Designing a minibinder against a DUF3859 domain-containing protein

The site on this DUF3859 domain-containing protein from Pseudomonadota posed a problem of mixed chemistry. Built mostly from loops, it set aromatic rings and proline beside acidic side chains, so a binder had to cover greasy surface without leaving nearby polar groups unpaired.

Target: MQPLQRFALEKHRGPYEQWPMRTRVIVDGVLHPTLAIPGYELLRQYQTDLGFVLITNYDCPFEEAVSITLVAPDLSRAISTGTVGAAYYTFWLDDVEWIDANHFRLTCEDAAGDWLVTLRARHIPVLSPAVFIKRRVAPPTQPAA

Starting binder, 63 residues: MRKLTKKEMKKIIREIHKENPGEFKIIVESIAKANGKPADAQVRLKILMMLETIMTPILEALQ

The binder's first helix lay along the target's Asp59, Pro61 and Phe62, its second against target Phe62 and Tyr88, and its third reached across to target Tyr16, Met21 and Tyr40. All structures and binding outcomes here were computed from models of the interface, and none was measured. Each round made substitutions in the best design so far and was compared with it.

Round 1 introduced M49Q, and predicted binding improved. Met49, in the binder's third helix, had rested against the target's Tyr16, Glu17 and Tyr40. Glutamine still touched Tyr16 and Glu17 and added hydrogen bonds to the Tyr16 backbone and to Tyr40. An amide of similar reach probably suited this polar patch better than a thioether. The substitution was carried forward.

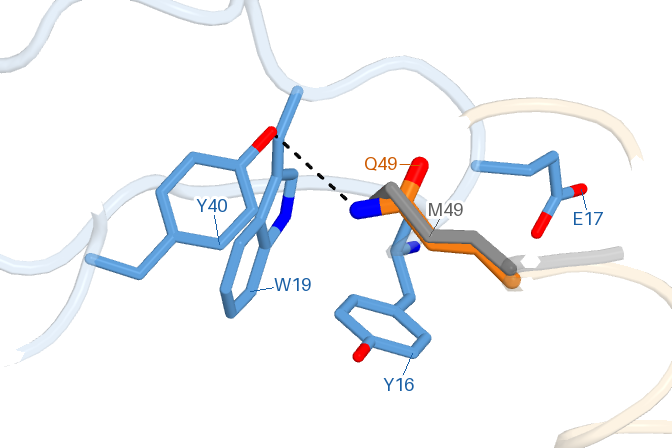
M49Q beside target Tyr16, Glu17 and Tyr40, with the old side chain gray, the new one orange and target residues blue. Each close-up shows one of several predicted models, with close polar atoms joined by dashes; some don't hold up in repeat predictions, and the text doesn't count them.

As a result of E52D in round 2, predicted affinity fell sharply. Binder Glu52, a turn further along, had hydrogen-bonded to target Tyr16. Aspartate touched target Pro61 and Phe62 but lost Tyr16, and binder Lys10 and Gln49 lost hydrogen bonds too. The charge was unchanged, which suggests that the shorter side chain lacked the necessary reach.

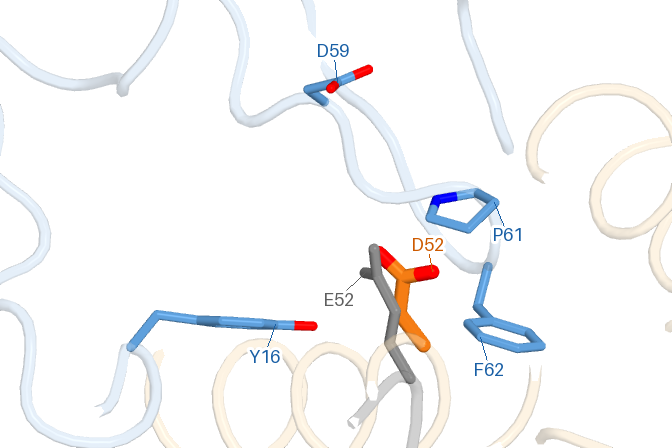
E52D near target Tyr16, Pro61 and Phe62.

In round 3, H17Q yielded a binder predicted to grip the target more firmly. In the first helix, glutamine kept histidine's hydrogen bond to the backbone of target Phe62 but gave up its packing there. Binder Lys6 meanwhile took over Lys10's hydrogen bonds to target Tyr16 and Asp59. These exchanges did not clearly explain the gain. H17Q joined M49Q in the best design so far.

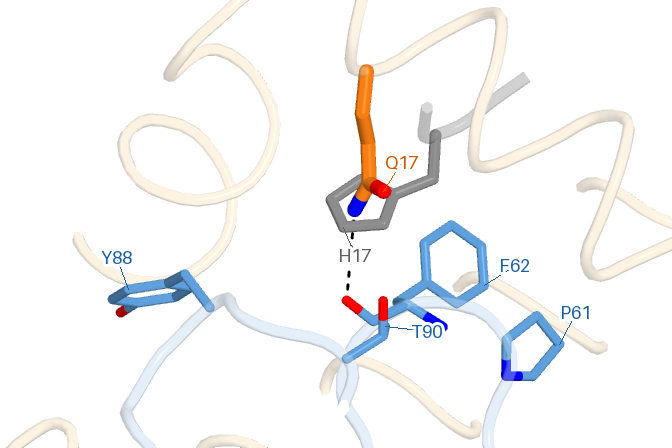
H17Q with target Pro61, Phe62, Tyr88 and Thr90.

Round 4 combined R14M/K46R/E52L, and predicted affinity dropped steeply. In the first helix, Met14 lost arginine's salt bridge to target Asp110. In the third, Leu52 could not hydrogen-bond to target Tyr16, while Arg46 kept a bond to the target's Trp19 backbone. Either nonpolar replacement could have been costly, but this round could not separate the substitutions.

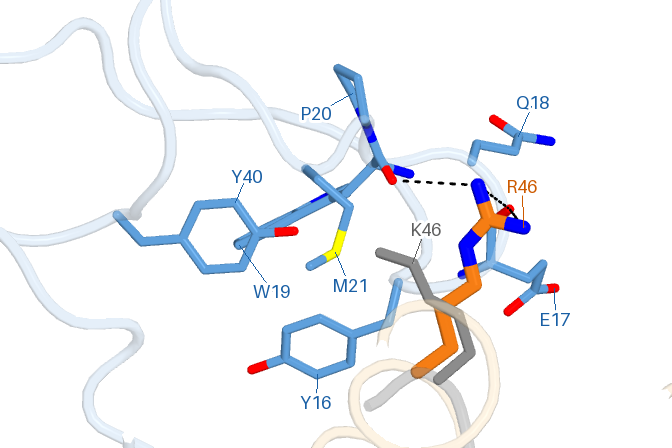
K46R among target Glu17, Gln18, Trp19 and Tyr40.

With K46R alone in round 5, predicted binding stayed about the same. Binder Lys46 had hydrogen-bonded to the target's Trp19 backbone and to Tyr40, whereas arginine bonded to the Glu17 and Trp19 backbones. The trade appeared even, pointing to the other substitutions for the loss in round 4. Lysine stayed.

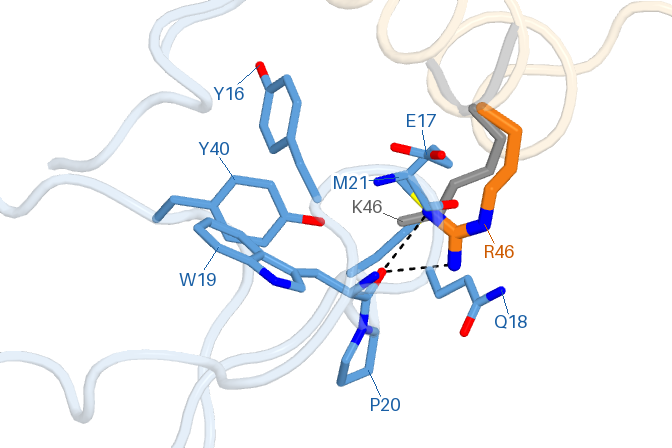
K46R alongside target Glu17, Trp19 and Tyr40.

Predicted affinity held with K25R in round 6. Both side chains lay against target Tyr88 from the binder's second helix, and either long, basic residue presumably covered the ring adequately. The substitution was not kept.

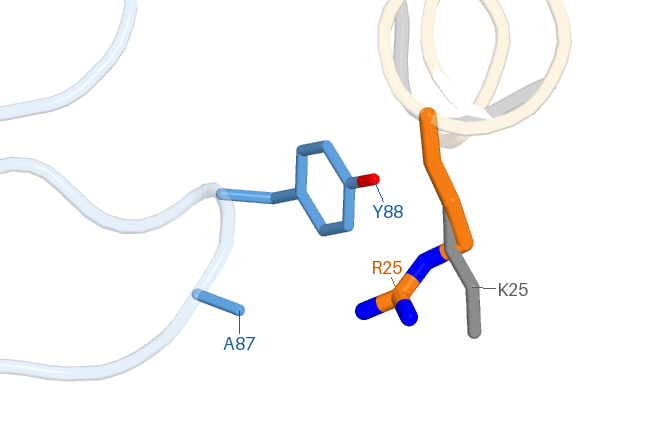
K25R next to target Ala87 and Tyr88.

In round 7, I13K/K46R/L48F yielded a binder with a firmer predicted grip. Leu48, in the third helix, had touched target Phe62 and Glu63, and phenylalanine extended this to Cys60 and Tyr88. Binder Lys13 kept isoleucine's contacts with target Pro61 and Phe62, and Arg46 bonded to the target's Glu17 backbone. Binder Arg14 also settled against target Pro61 and Trp92. The larger ring plausibly filled its space better, but no variant isolated it. All three substitutions were carried forward.

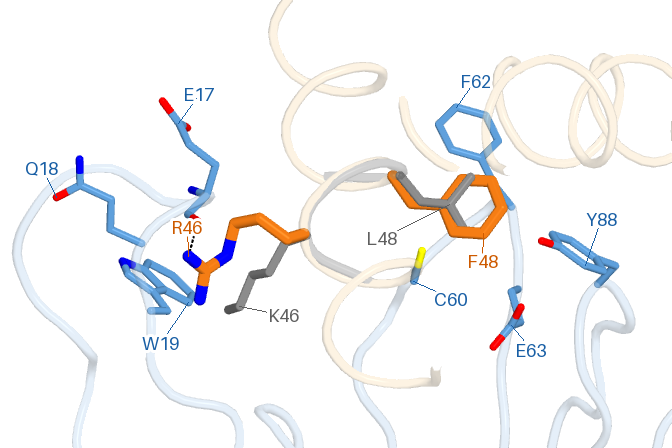
K46R and L48F with target Glu17, Gln18, Cys60, Phe62, Glu63 and Tyr88.

Round 8's F24L/R44E/L45G greatly reduced predicted affinity, and the complex could not be modelled reliably. Binder Phe24 had met target Phe62, Arg44 had formed a salt bridge with target Glu63, and Leu45 had covered target Met21, Tyr40 and Tyr58. Losing a ring, placing an acid beside an acid and putting glycine in a helix were all plausible causes.

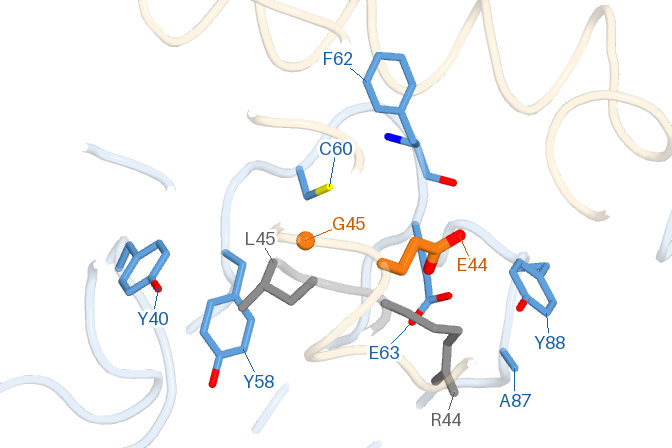
R44E and L45G laid onto the earlier design's pose, near target Tyr40, Tyr58, Glu63 and Tyr88.

When round 9 introduced Q17T/Q42L/F48R, predicted binding weakened greatly. Binder Thr17 shifted from target Phe62 to Pro61, and Leu42 touched target Met21 as glutamine had. Binder Arg48 gained a salt bridge to target Glu63 but lost Tyr88. A charge may have fitted poorly among these rings, although the other substitutions could have contributed.

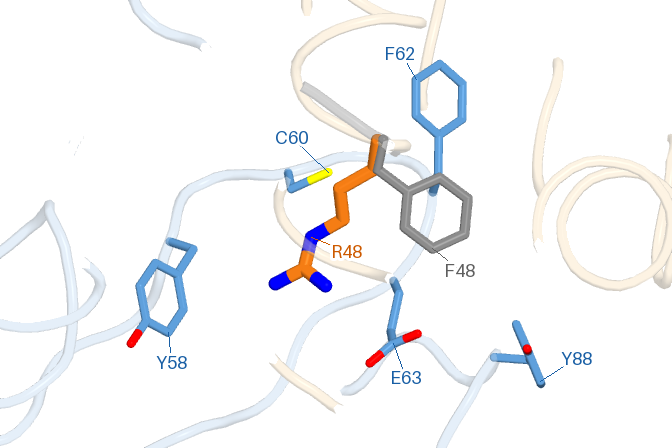
F48R amid target Cys60, Phe62, Glu63 and Tyr88.

With K6N in round 10, predicted affinity held. By then Lys6, early in the binder's first helix, only grazed target Asp59, and asparagine made no lasting contact. There was apparently little to lose, and the best design so far was unchanged.

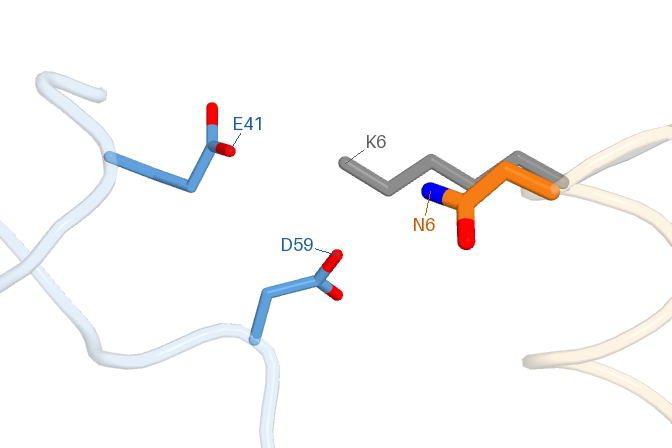
K6N near target Glu41 and Asp59.

In round 11, F24Y yielded a binder predicted to grip far less firmly. The second-helix ring still met target Phe62, but binder Gln49 and Glu52 lost their hydrogen bonds to target Tyr16, and Lys10 lost its bond to the target's Asp59 backbone. The added hydroxyl may have been hard to accommodate in a snug, nonpolar space, disturbing the wider fit.

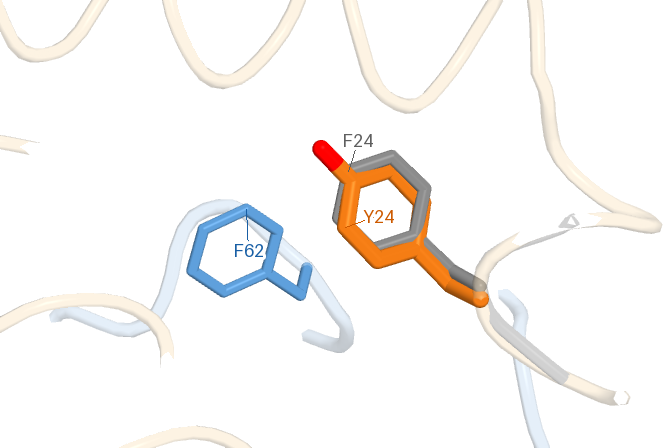
F24Y against target Phe62.

Round 12's R14Y/V28M/E52M caused a large fall in predicted affinity. Binder Arg14 had touched target Pro61 and Trp92 and paired with Glu109, but tyrosine found no regular partner. Binder Met28 kept valine's contact with target Tyr88. Met52 preserved glutamate's packing but not its hydrogen bond to target Tyr16. As in round 4, polar interactions at positions 14 and 52 vanished together, leaving their shares uncertain.

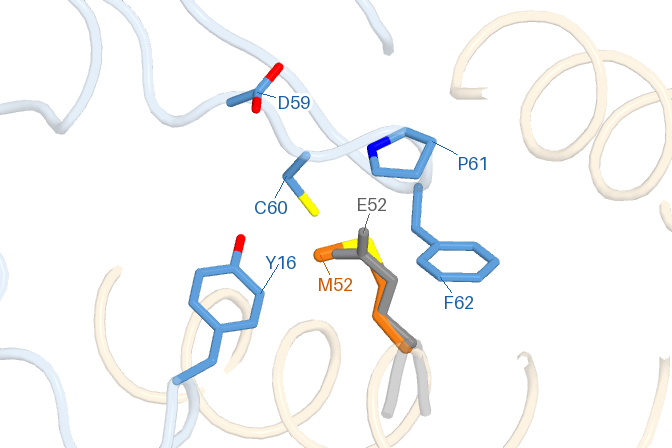
E52M beside target Tyr16, Pro61 and Phe62.

With R14K/K25E/R44K in round 13, predicted binding became much weaker. Binder Lys14 paired with target Asp110 instead of Glu109 and left Pro61 and Trp92. Glu25 still touched target Tyr88, and Lys44 kept the bridge to target Glu63 but lost Ala87. Lysine may have been an incomplete substitute for arginine, or the new acid unwelcome on an acidic target.

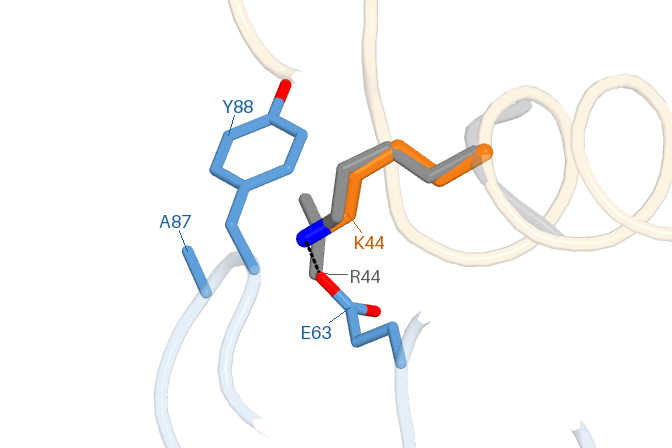
R44K with target Glu63, Ala87 and Tyr88.

Predicted affinity held after L51I in round 14. Leucine in the binder's third helix only brushed target Phe62. Isoleucine made fuller contact without evident benefit and was not retained.

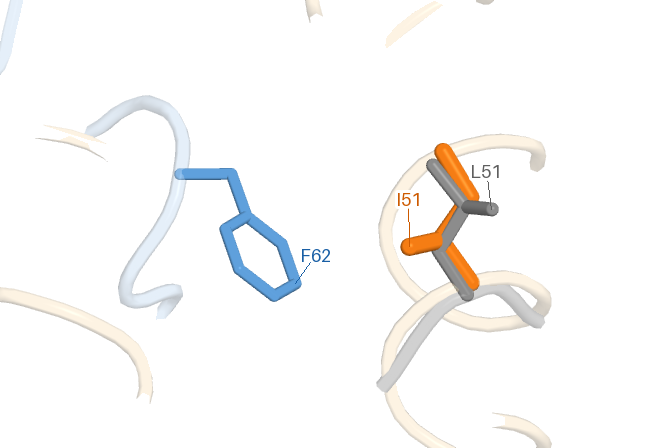
L51I next to target Phe62.

In round 15, P38K/R46K/P57K yielded a much looser predicted grip. Binder positions 38, in a loop, and 57, in the third helix, were out of regular contact before and after. Lys46 lost the hydrogen bond to the target's Glu17 backbone, and binder Lys10 ceded target Asp59 to Lys6. Since lysine and arginine had been equivalent at position 46 in round 5, replacing the prolines may have altered the binder's shape, though this was not tested separately.

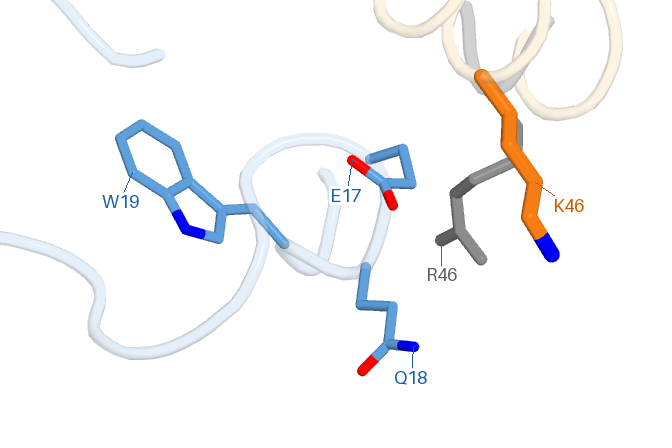
R46K near target Glu17, Gln18 and Trp19.

Round 16's R14L reduced predicted affinity. Leucine lost arginine's salt bridge to target Glu109 and its packing against Pro61 and Trp92, making only glancing contact with Asp110, Gln142 and Pro143. Binder Lys10 again left target Asp59. This lone substitution suggested that arginine's charge and reach both suited the position.

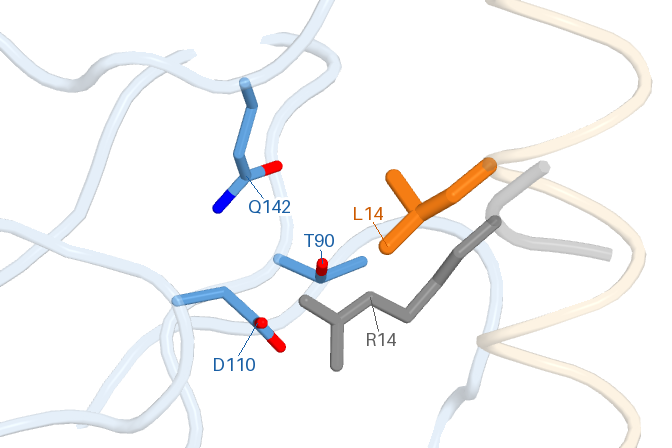
R14L, with the old binder laid onto the new pose, near target Thr90, Asp110 and Gln142.

With L45F in round 17, predicted binding stayed about the same. Phenylalanine covered target Met21, Tyr40 and Tyr58 just as leucine had, although binder Gln49 lost its hydrogen bond to Tyr40. The patch seemed to accept extra bulk without rewarding it, and leucine stayed.

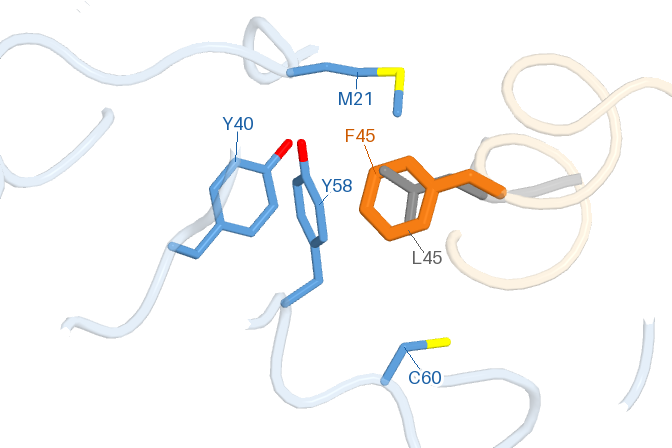
L45F against target Met21, Tyr40 and Tyr58.

As a result of R44F/M50Y/L51V in round 18, predicted affinity fell sharply, and no dependable binding arrangement emerged. Phenylalanine could not supply binder Arg44's salt bridge to target Glu63. The other third-helix substitutions added bulk beside target Glu17 and removed some near Phe62, so the cause remained unresolved.

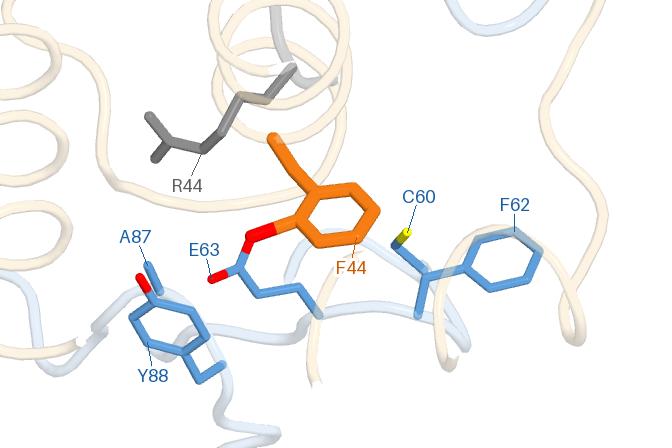
R44F with target Glu63, Ala87 and Tyr88.

In round 19, F24H yielded a far weaker predicted grip, and the binder could not be placed on the target with confidence. A smaller, polar ring replaced the phenylalanine that had met target Phe62. Together with F24Y, this suggested that binder position 24 needed a nonpolar ring of the right size.

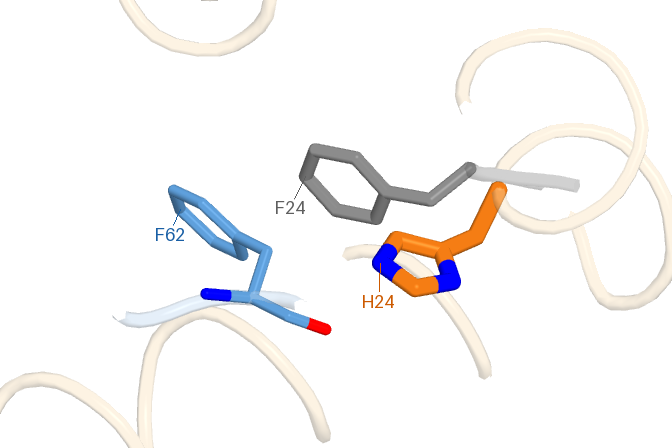
F24H beside target Phe62.

The best design overall came from round 7. It carried I13K/H17Q/K46R/L48F/M49Q and was predicted to bind far better than the starting binder, with a confidently modelled interface.

Final binder: MRKLTKKEMKKIKREIQKENPGEFKIIVESIAKANGKPADAQVRLRIFQMLETIMTPILEALQ

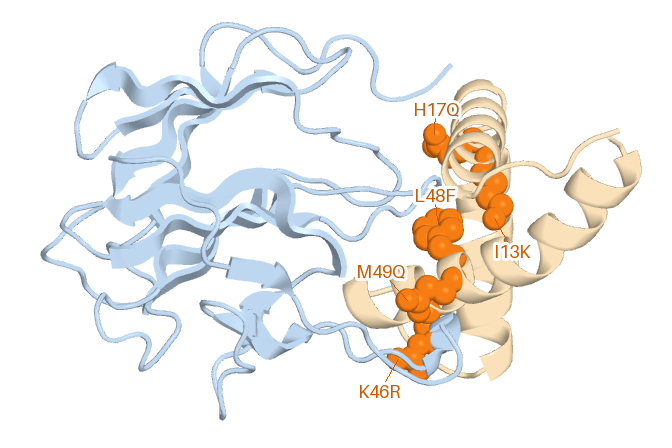
The final complex, with the target pale blue, the binder pale orange and side chains that differ from the start as orange spheres.

The predictions favored a binder that surrounded target Phe62 with nonpolar surface and paired the polar groups nearby. Binder position 24 called for phenylalanine, and the more polar tyrosine and histidine were both very costly. Phe48, spanning target Phe62 and Tyr88, belonged to the best design, though its benefit was never isolated. Position 45 accepted leucine or phenylalanine over target Met21, Tyr40 and Tyr58.

Around target Tyr16, the models favored long hydrogen-bonding side chains, namely glutamine at binder position 49 and glutamate at 52. Glutamine was also preferred to histidine at 17. Facing the target's acids, they favored arginine at 14 near Glu109 and, on evidence from combined substitutions only, arginine at 44 near Glu63. Binder positions 6, 25, 46 and 51 tolerated modest changes. The clearest things to avoid were shortening Glu52, making Phe24 polar and exchanging Arg14 for a hydrophobic residue, with more tentative warnings against a charge at 48 or removing the binder's prolines.